# Designing a minibinder for the ribonuclease P protein component

This site on the ribonuclease P protein component from Flavobacteriales mixes prolines, alanines and threonines with larger nonpolar side chains and exposed stretches of backbone. The chemical problem is to cover the nonpolar surface without leaving those backbone groups short of hydrogen-bond partners. The structures and binding outcomes described here are all calculated, and none has been measured.

Target sequence: MDDDGHREPHSRQGLNVSTPPSDSPDLKQGRDRSLKRRVVIDRVFAEGMSAKGFPLIARYALVAPDGPAPSRVAFTVSKKRLRKAVDRNRTKRLMRESWRLHRSTFESTLPPAHQWAVVLIFVGKALPTADEMERGMVKLLGRMCAPASDNA

Starting minibinder, 83 residues: QRLRVLQTQFKEGGKRFLQIVVDAPPEKVSPATRRRLVARAAREGGVSPEEVRELSREYQEAARRSGDARYEGAQYIVARIPQ

A model of the two together, with the target as the first chain:
């Protein structure tokens, strides 16, 4: 399921309608940003870093690039957390949207010749509100990367 | 006016690394600022500033060799961190 970006996305971020043509950091999820390869997922769980931002946990690692996207992400919500499929699907949709809106700072940390492989895991006990998901995502991403101070 | 400077850690080949990313091309970062960030990475990694510069050059060269436009507007300072 590689997407090498020759299907160039239109500018779809709501933050930049008056700037140059749509070459902004792509907010389009459809540049095949899905993490699906089991070998890579297994590596993320075996060797990855970990970060938390309730109701989310991330496991993440640097891997060889698979397509042009700076990151590939898997969204997981288990039946043990939310019994109803509709609730799991709604939660995954919230995770995707919040990740799409906030991922750019973390993606800008990508070292050369690598790709971030990320597994996002919902660990809440009930269907989250959009606000709860956003707060968790922002906290989570702030733990995955942070502004650097130049003091000792 | 203000440089956006980000820090993250990653693992590669069983080793841990600190990375500082300066969201600006080399010509927009003063030598003094770069020296301070290299010194910081060296302190946190427990390695000399020269080791940081050497490793960072390897990462920048890999970016250049890749031809990936994602790296045009950024600099990378990388230090290995002891386990």
């Amino acid at each position: 399921m590689d997407d090498d970006g020759h299907r160039e996305p239109h500018s779809r971020q709501g933050l930049n309608v008056s700037t140059p043509p749509s070459d902004s950091p792509d907010l389009k999820q459809g540049r095949d940003r899905s993490l699906k390869r089991r070998v890579v997922i297994d590596r993320v769980f075996a060797e990855g870093m970990s970060a938390k931002g309730f109701p989310l946990i991330a496991r993440y690692a640097l891997v060889a690039p698979d397509g042009p996207a700076p990151s590939r992400v898997a969204f997981t919500v288990s039946k043990k957390r939310l019994r109803k499929a509709v609730d799991r699907n709604r939660t995954k949709r919230l995770m995707r949207e919040s990740w799409r809106l906030h991922r750019s700072t973390f993606e800008s940390t990508l070292p050369p010749a690598h790709q971030w492989a990320v597994v996002l895991i919902f660990v809440g006990k009930a269907l989250p509100t959009a606000d709860e998901m956003e707060r968790g995502m922002v906290k989570l991403l702030g733990r995955m990367c942070a502004p650097a101070s130049d003091n000792a | 006016q203000r440089l956006r400077v980000l820090q993250t850690q990653f693992k590669e080949g069983g080793k841990r690394f600190l990375q500082i990313v300066v969201d600006a091309p080399p010509e927009k970062v003063s030598p003094a600022t770069r020296r301070r960030l290299v010194a910081r990475a060296a302190r946190e990694g427990g390695v000399s500033p020269e080791e940081v510069r050497e490793l960072s050059r390897e990462y920048q060269e890999a970016a250049r060799r890749s031809g990936d436009a994602r790296y045009e507007g950024a600099q990378y300072i990388v230090a290995r961190i002891p386990q």

In the starting model, the binder's first strand pairs with the target's backbone at A146 and A148, while its tyrosines gather around the target's L110–P112 loop. Each step makes one change to the best design so far and is compared with that design.

## Around the proline loop

A63->K, in the binder's second helix, comes out behind in the prediction. The alanine rests against the target's P112, whereas the lysine variant cannot be placed on the target with confidence. A long, charged side chain may fit poorly where a methyl group meets the proline ring, though that is only an inference. A63 stays.

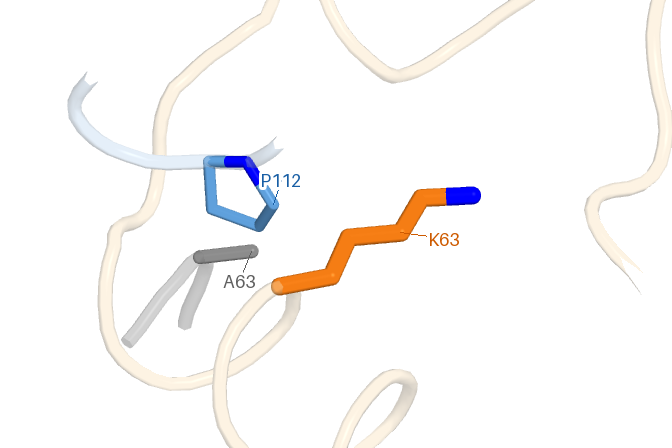
A63->K beside the target's P112, with the old side chain in gray, the new one in orange and target residues in blue. These views use one predicted model apiece and draw its polar contacts as dashes; the description keeps to bonds found in a majority of the models.

Y76->W, in the third strand, leaves predicted affinity about where it was. The tyrosine lies against the target's P111 and P112 and hydrogen-bonds to the backbone of L110. Tryptophan loses that bond but touches all three residues, so its broader ring may make up the difference. The change is not kept.

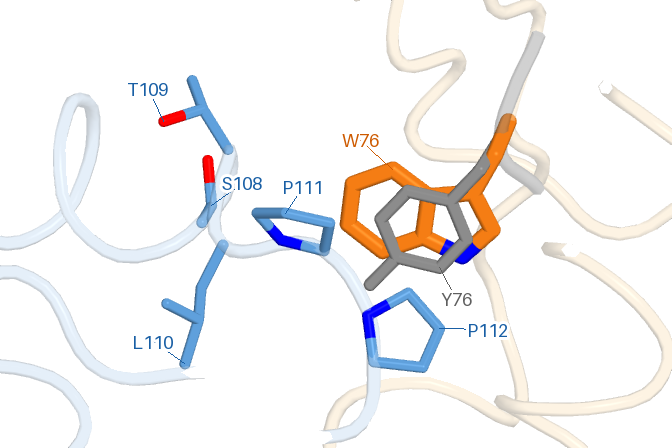
Y76->W with the target's S108 through P112.

Y59->F, in the second helix, is level with the best design so far by the score. The tyrosine sits against the target's P111 and P112, and phenylalanine retains its ring without the hydroxyl. The tie suggests that the hydroxyl is dispensable, but the variant's pose is too uncertain to show whether the ring stays put. Y59 is retained.

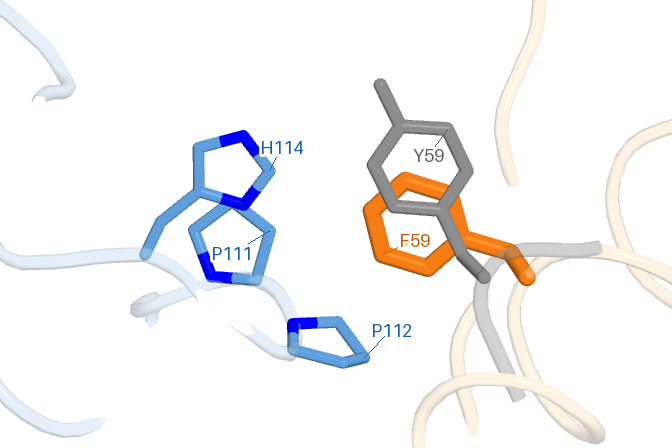
Y59->F near the target's P111, P112 and H114.

## The first strand and the flanking helices

F10->V, in the first strand, gives a poorer predicted binder. The phenylalanine reaches the target's L62 and W116, a nonpolar patch well suited to an aromatic ring. Valine is also nonpolar but much shorter, and probably cannot span the gap. No reliable pose emerges to confirm this, and F10 stays.

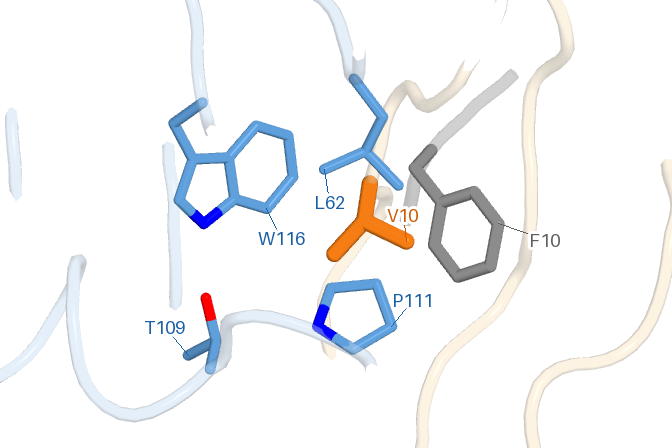
F10->V, with the variant laid onto the earlier design's pose, near the target's L62, T109, P111 and W116.

L37->N, in the first helix, makes no real difference to the prediction. The leucine touches the target's D150, while asparagine finds no lasting partner. Elsewhere, the binder's R70 gains contact with the target's L110, and its E12 stops leaning on the target's H114. A leucine against a charged aspartate plausibly offers little to lose. The change is dropped.

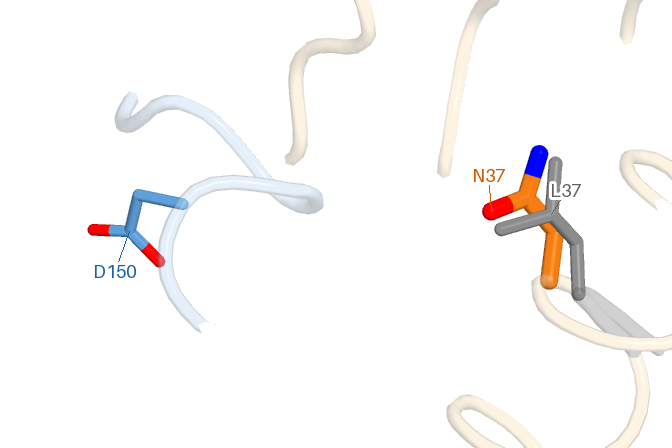
L37->N beside the target's D150.

With R36->E, in the same helix, predicted affinity is again much the same. The arginine forms a salt bridge with the target's D150, which a negatively charged glutamate cannot do. The tie hints that this bridge contributes little, although the variant has no dependable pose. R36 remains.

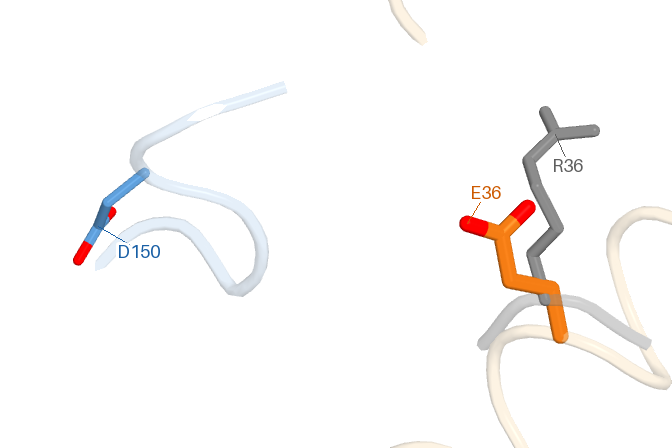
R36->E beside the target's D150.

R70->Q, in the third helix, comes out neither ahead nor behind. The arginine hydrogen-bonds to the backbone of the target's P68, whereas the shorter glutamine only grazes the target's E107 and L110. The binder's E12 also loses its packing against the target's H114, and its R40 loses a bond to the backbone of the target's S149. These contacts appear to be of minor weight, and the change is not adopted.

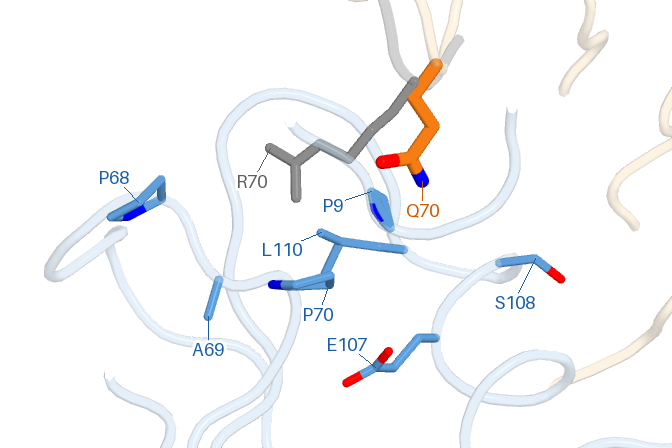
R70->Q among target residues including P68, P70, E107 and L110.

Q7->W, in the first strand, is inferior by the score. The glutamine pairs backbone to backbone with the target's A146. Tryptophan could in principle make the same bond, so its bulk may be what disturbs the pairing. The variant's position on the target is unresolved, which leaves this a guess. Q7 stays.

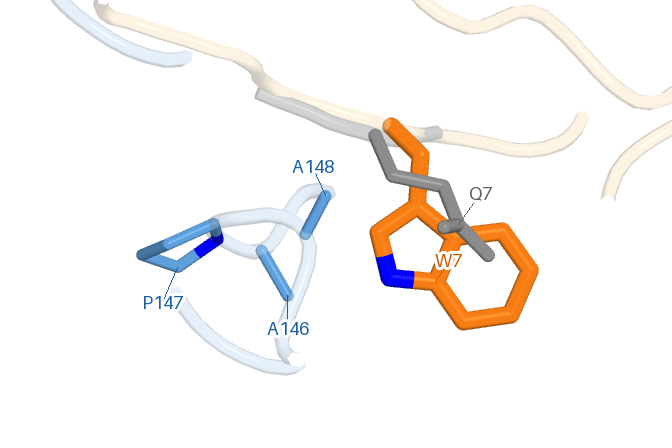
Q7->W alongside the target's A146, P147 and A148.

## The target's helix end and tail

A74->R, in a binder loop, comes out far ahead in the prediction. The alanine has no stable contact with the target. Arginine reaches the target's S108, lying against it and hydrogen-bonding to its backbone. Carbonyls near the end of a helix often lack partners, which may be why a long hydrogen-bond donor suits this spot.

The binder's T8 also gains contact with the target's W116, and its A62 with the target's P112, while its R40 loses the bond to the target's S149. Better seating of the whole binder may therefore contribute. This variant becomes the best design so far.

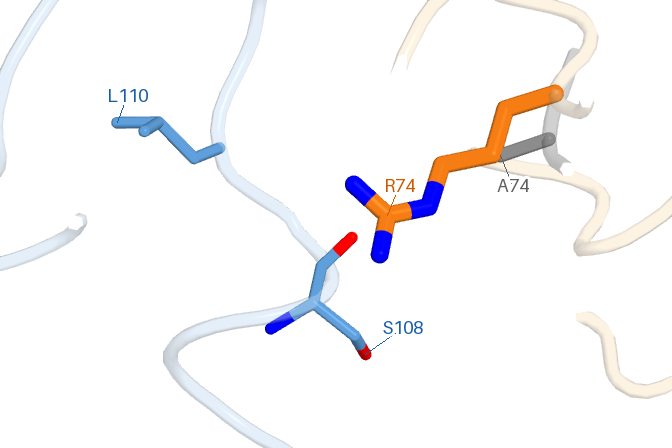
A74->R next to the target's S108 and L110.

V5->S, in the first strand, yields a better predicted binder. The valine both pairs with the backbone of the target's A148 and rests against that residue, and serine keeps only the pairing. The binder's R16 and A63 also lose contact with the target's M49 and P112, respectively. These losses do not explain the gain, though a small polar residue may be more comfortable beside the target's polar tail. S5 is carried forward with R74.

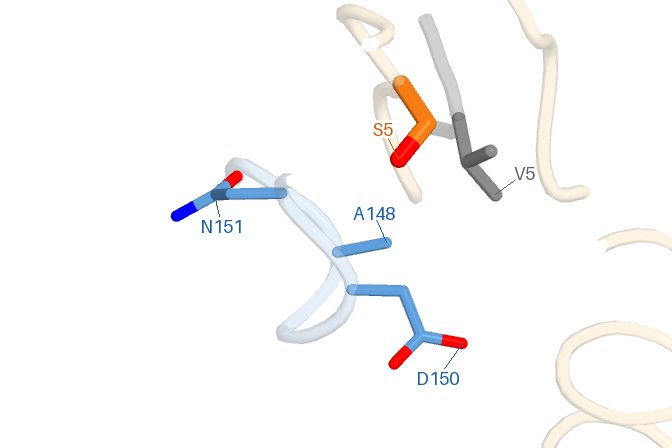
V5->S near the target's A148, D150 and N151.

## The faces of P111 and P112

Y71->L, in the third helix, makes predicted affinity far lower. The tyrosine spreads across the target's L110, P111 and P112, while leucine touches only P112. Flat aromatic rings stack well against prolines, and nonpolar character alone seems unable to replace that shape and reach. Y71 is retained.

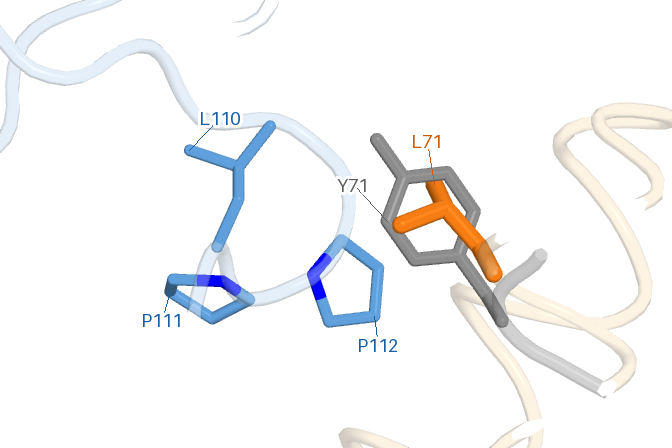
Y71->L against the target's L110, P111 and P112.

Q19->L, in the second strand, is superior by the score. Glutamine's hydrogen bond to the backbone of the target's T109 gives way to leucine's contact with the target's P111. The binder's Q7 also settles against the target's A146, while its E12 loses packing with the target's H114. Nonpolar cover for the proline is apparently worth more here than the polar bond. L19 joins S5 and R74 in the best design so far.

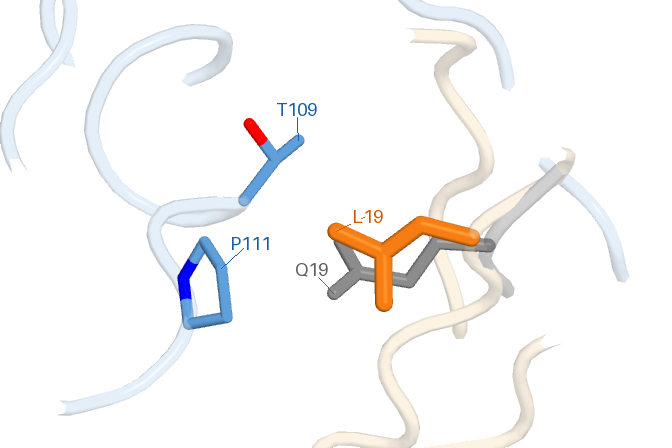
Q19->L beside the target's T109 and P111.

Y59->D, in the second helix, falls far behind in the prediction. The tyrosine now rests on the target's P111, whereas aspartate makes no sustained contact. The binder's Q7 and A62 lose their packing on the target's A146 and P112. New hydrogen bonds from its S5 and R40 to the target's tail, and a contact from its L55 to the target's P112, do not compensate.

Given the earlier, less certain tie with phenylalanine, position 59 seems to need a large nonpolar ring more than a hydroxyl. Aspartate's charge may add to the cost. Y59 stays.

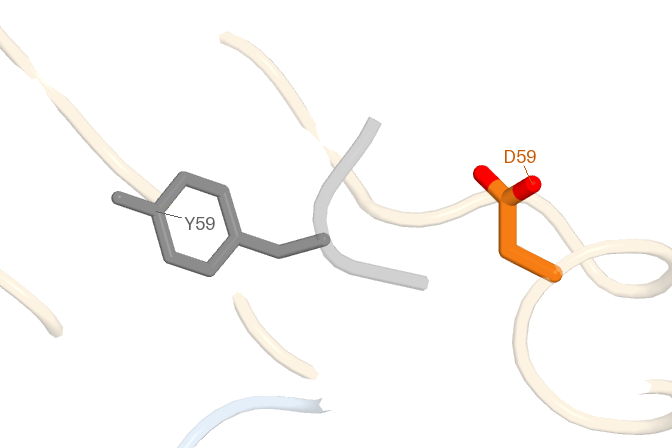
Y59->D, with the old binder laid onto the new pose and no target residue close enough to be drawn.

## Along the tail and the adjoining loop

R36->K, in the first helix, leaves the prediction essentially unchanged. In the best design so far, the arginine only brushes the target's D150 and N151, and lysine likewise just skims D150. Since keeping and reversing the charge both give ties, this position seems peripheral. The arginine is left in place.

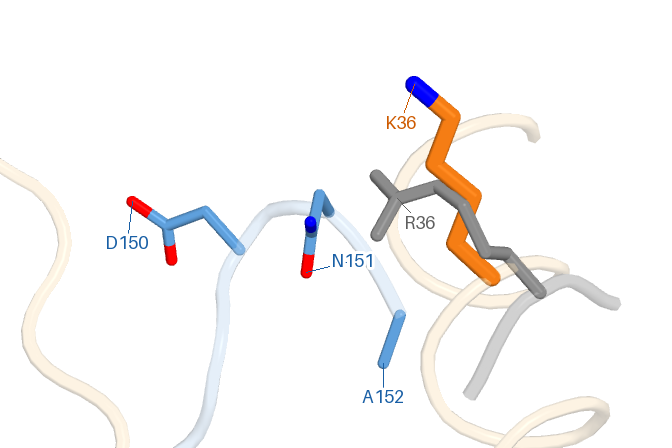
R36->K near the target's D150, N151 and A152.

L6->I, in the first strand, is an equally good predicted binder. Both side chains lie against the target's T105 and T109. Isoleucine also reaches the target's C145, and the binder's R36 gains contact with the target's D150, without a clear benefit. Either isomer appears to cover the threonines adequately, so L6 stays.

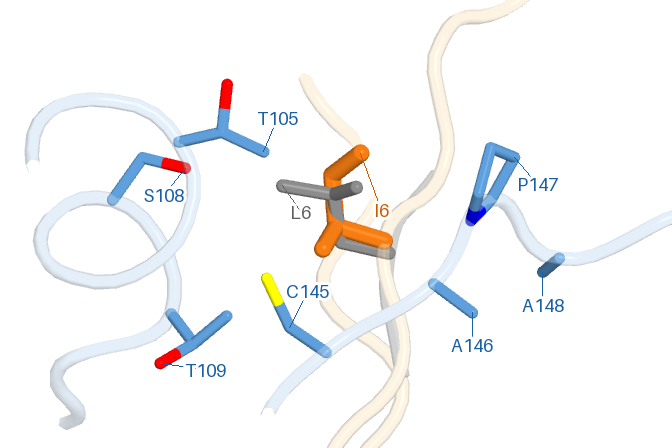
L6->I among target residues including T105, T109 and C145.

Y71->V, in the third helix, lowers predicted affinity. Like leucine, valine keeps the target's P112 but gives up L110 and P111. The binder's D68 gains contact with the target's P112, but its T8, A62 and Y76 lose their contacts with the target's C145, P112 and P111, respectively. Both aliphatic replacements suggest that the ring's breadth matters. The contacts do not explain why valine's penalty is milder than leucine's, and the two are compared with different designs. The change is discarded.

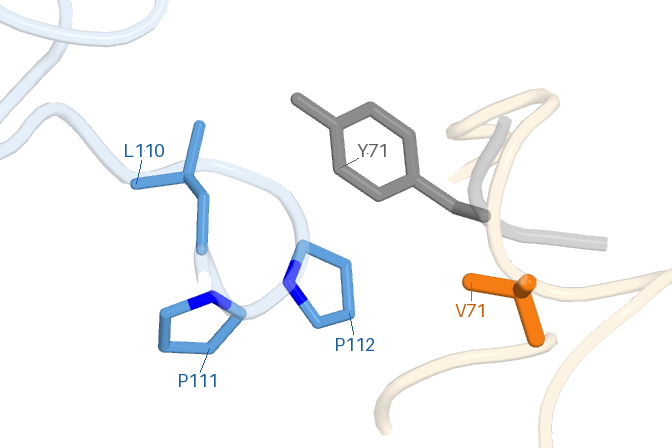
Y71->V against the target's L110, P111 and P112.

## What the target wants from a binder

The overall best design carries V5->S, Q19->L and A74->R. It comes out far ahead of the start in the prediction, and its interface is modelled with confidence.

Its sequence is: QRLRSLQTQFKEGGKRFLLIVVDAPPEKVSPATRRRLVARAAREGGVSPEEVRELSREYQEAARRSGDARYEGRQYIVARIPQ

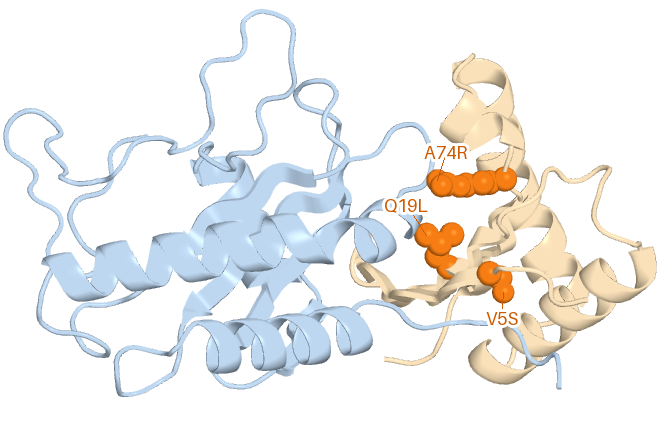
The whole final complex, with the target in pale blue, the binder in pale orange and side chains that differ from the start as orange spheres.

The predictions favor broad nonpolar cover over the target's L110–P112 loop. That means tyrosine at binder position 71, an aromatic ring at 59 and 76, leucine at 19 and a small residue such as alanine at 63. Beside this loop, they favor an arginine at binder position 74 that reaches the backbone of the target's S108.

In the binder's first strand, they favor backbone pairing from positions 5 and 7 to the target's A148 and A146, with serine preferred to valine at 5. Leucine or isoleucine at 6 covers the target's T105 and T109, and phenylalanine at 10 reaches its L62 and W116. Binder positions 36, 37 and 70 appear tolerant of the changes tried.

The clearest things to avoid, by the predictions, are leucine or valine at binder position 71 and aspartate at 59. Valine at 10, tryptophan at 7 and lysine at 63 are also disfavored, though the structural reasons are less certain.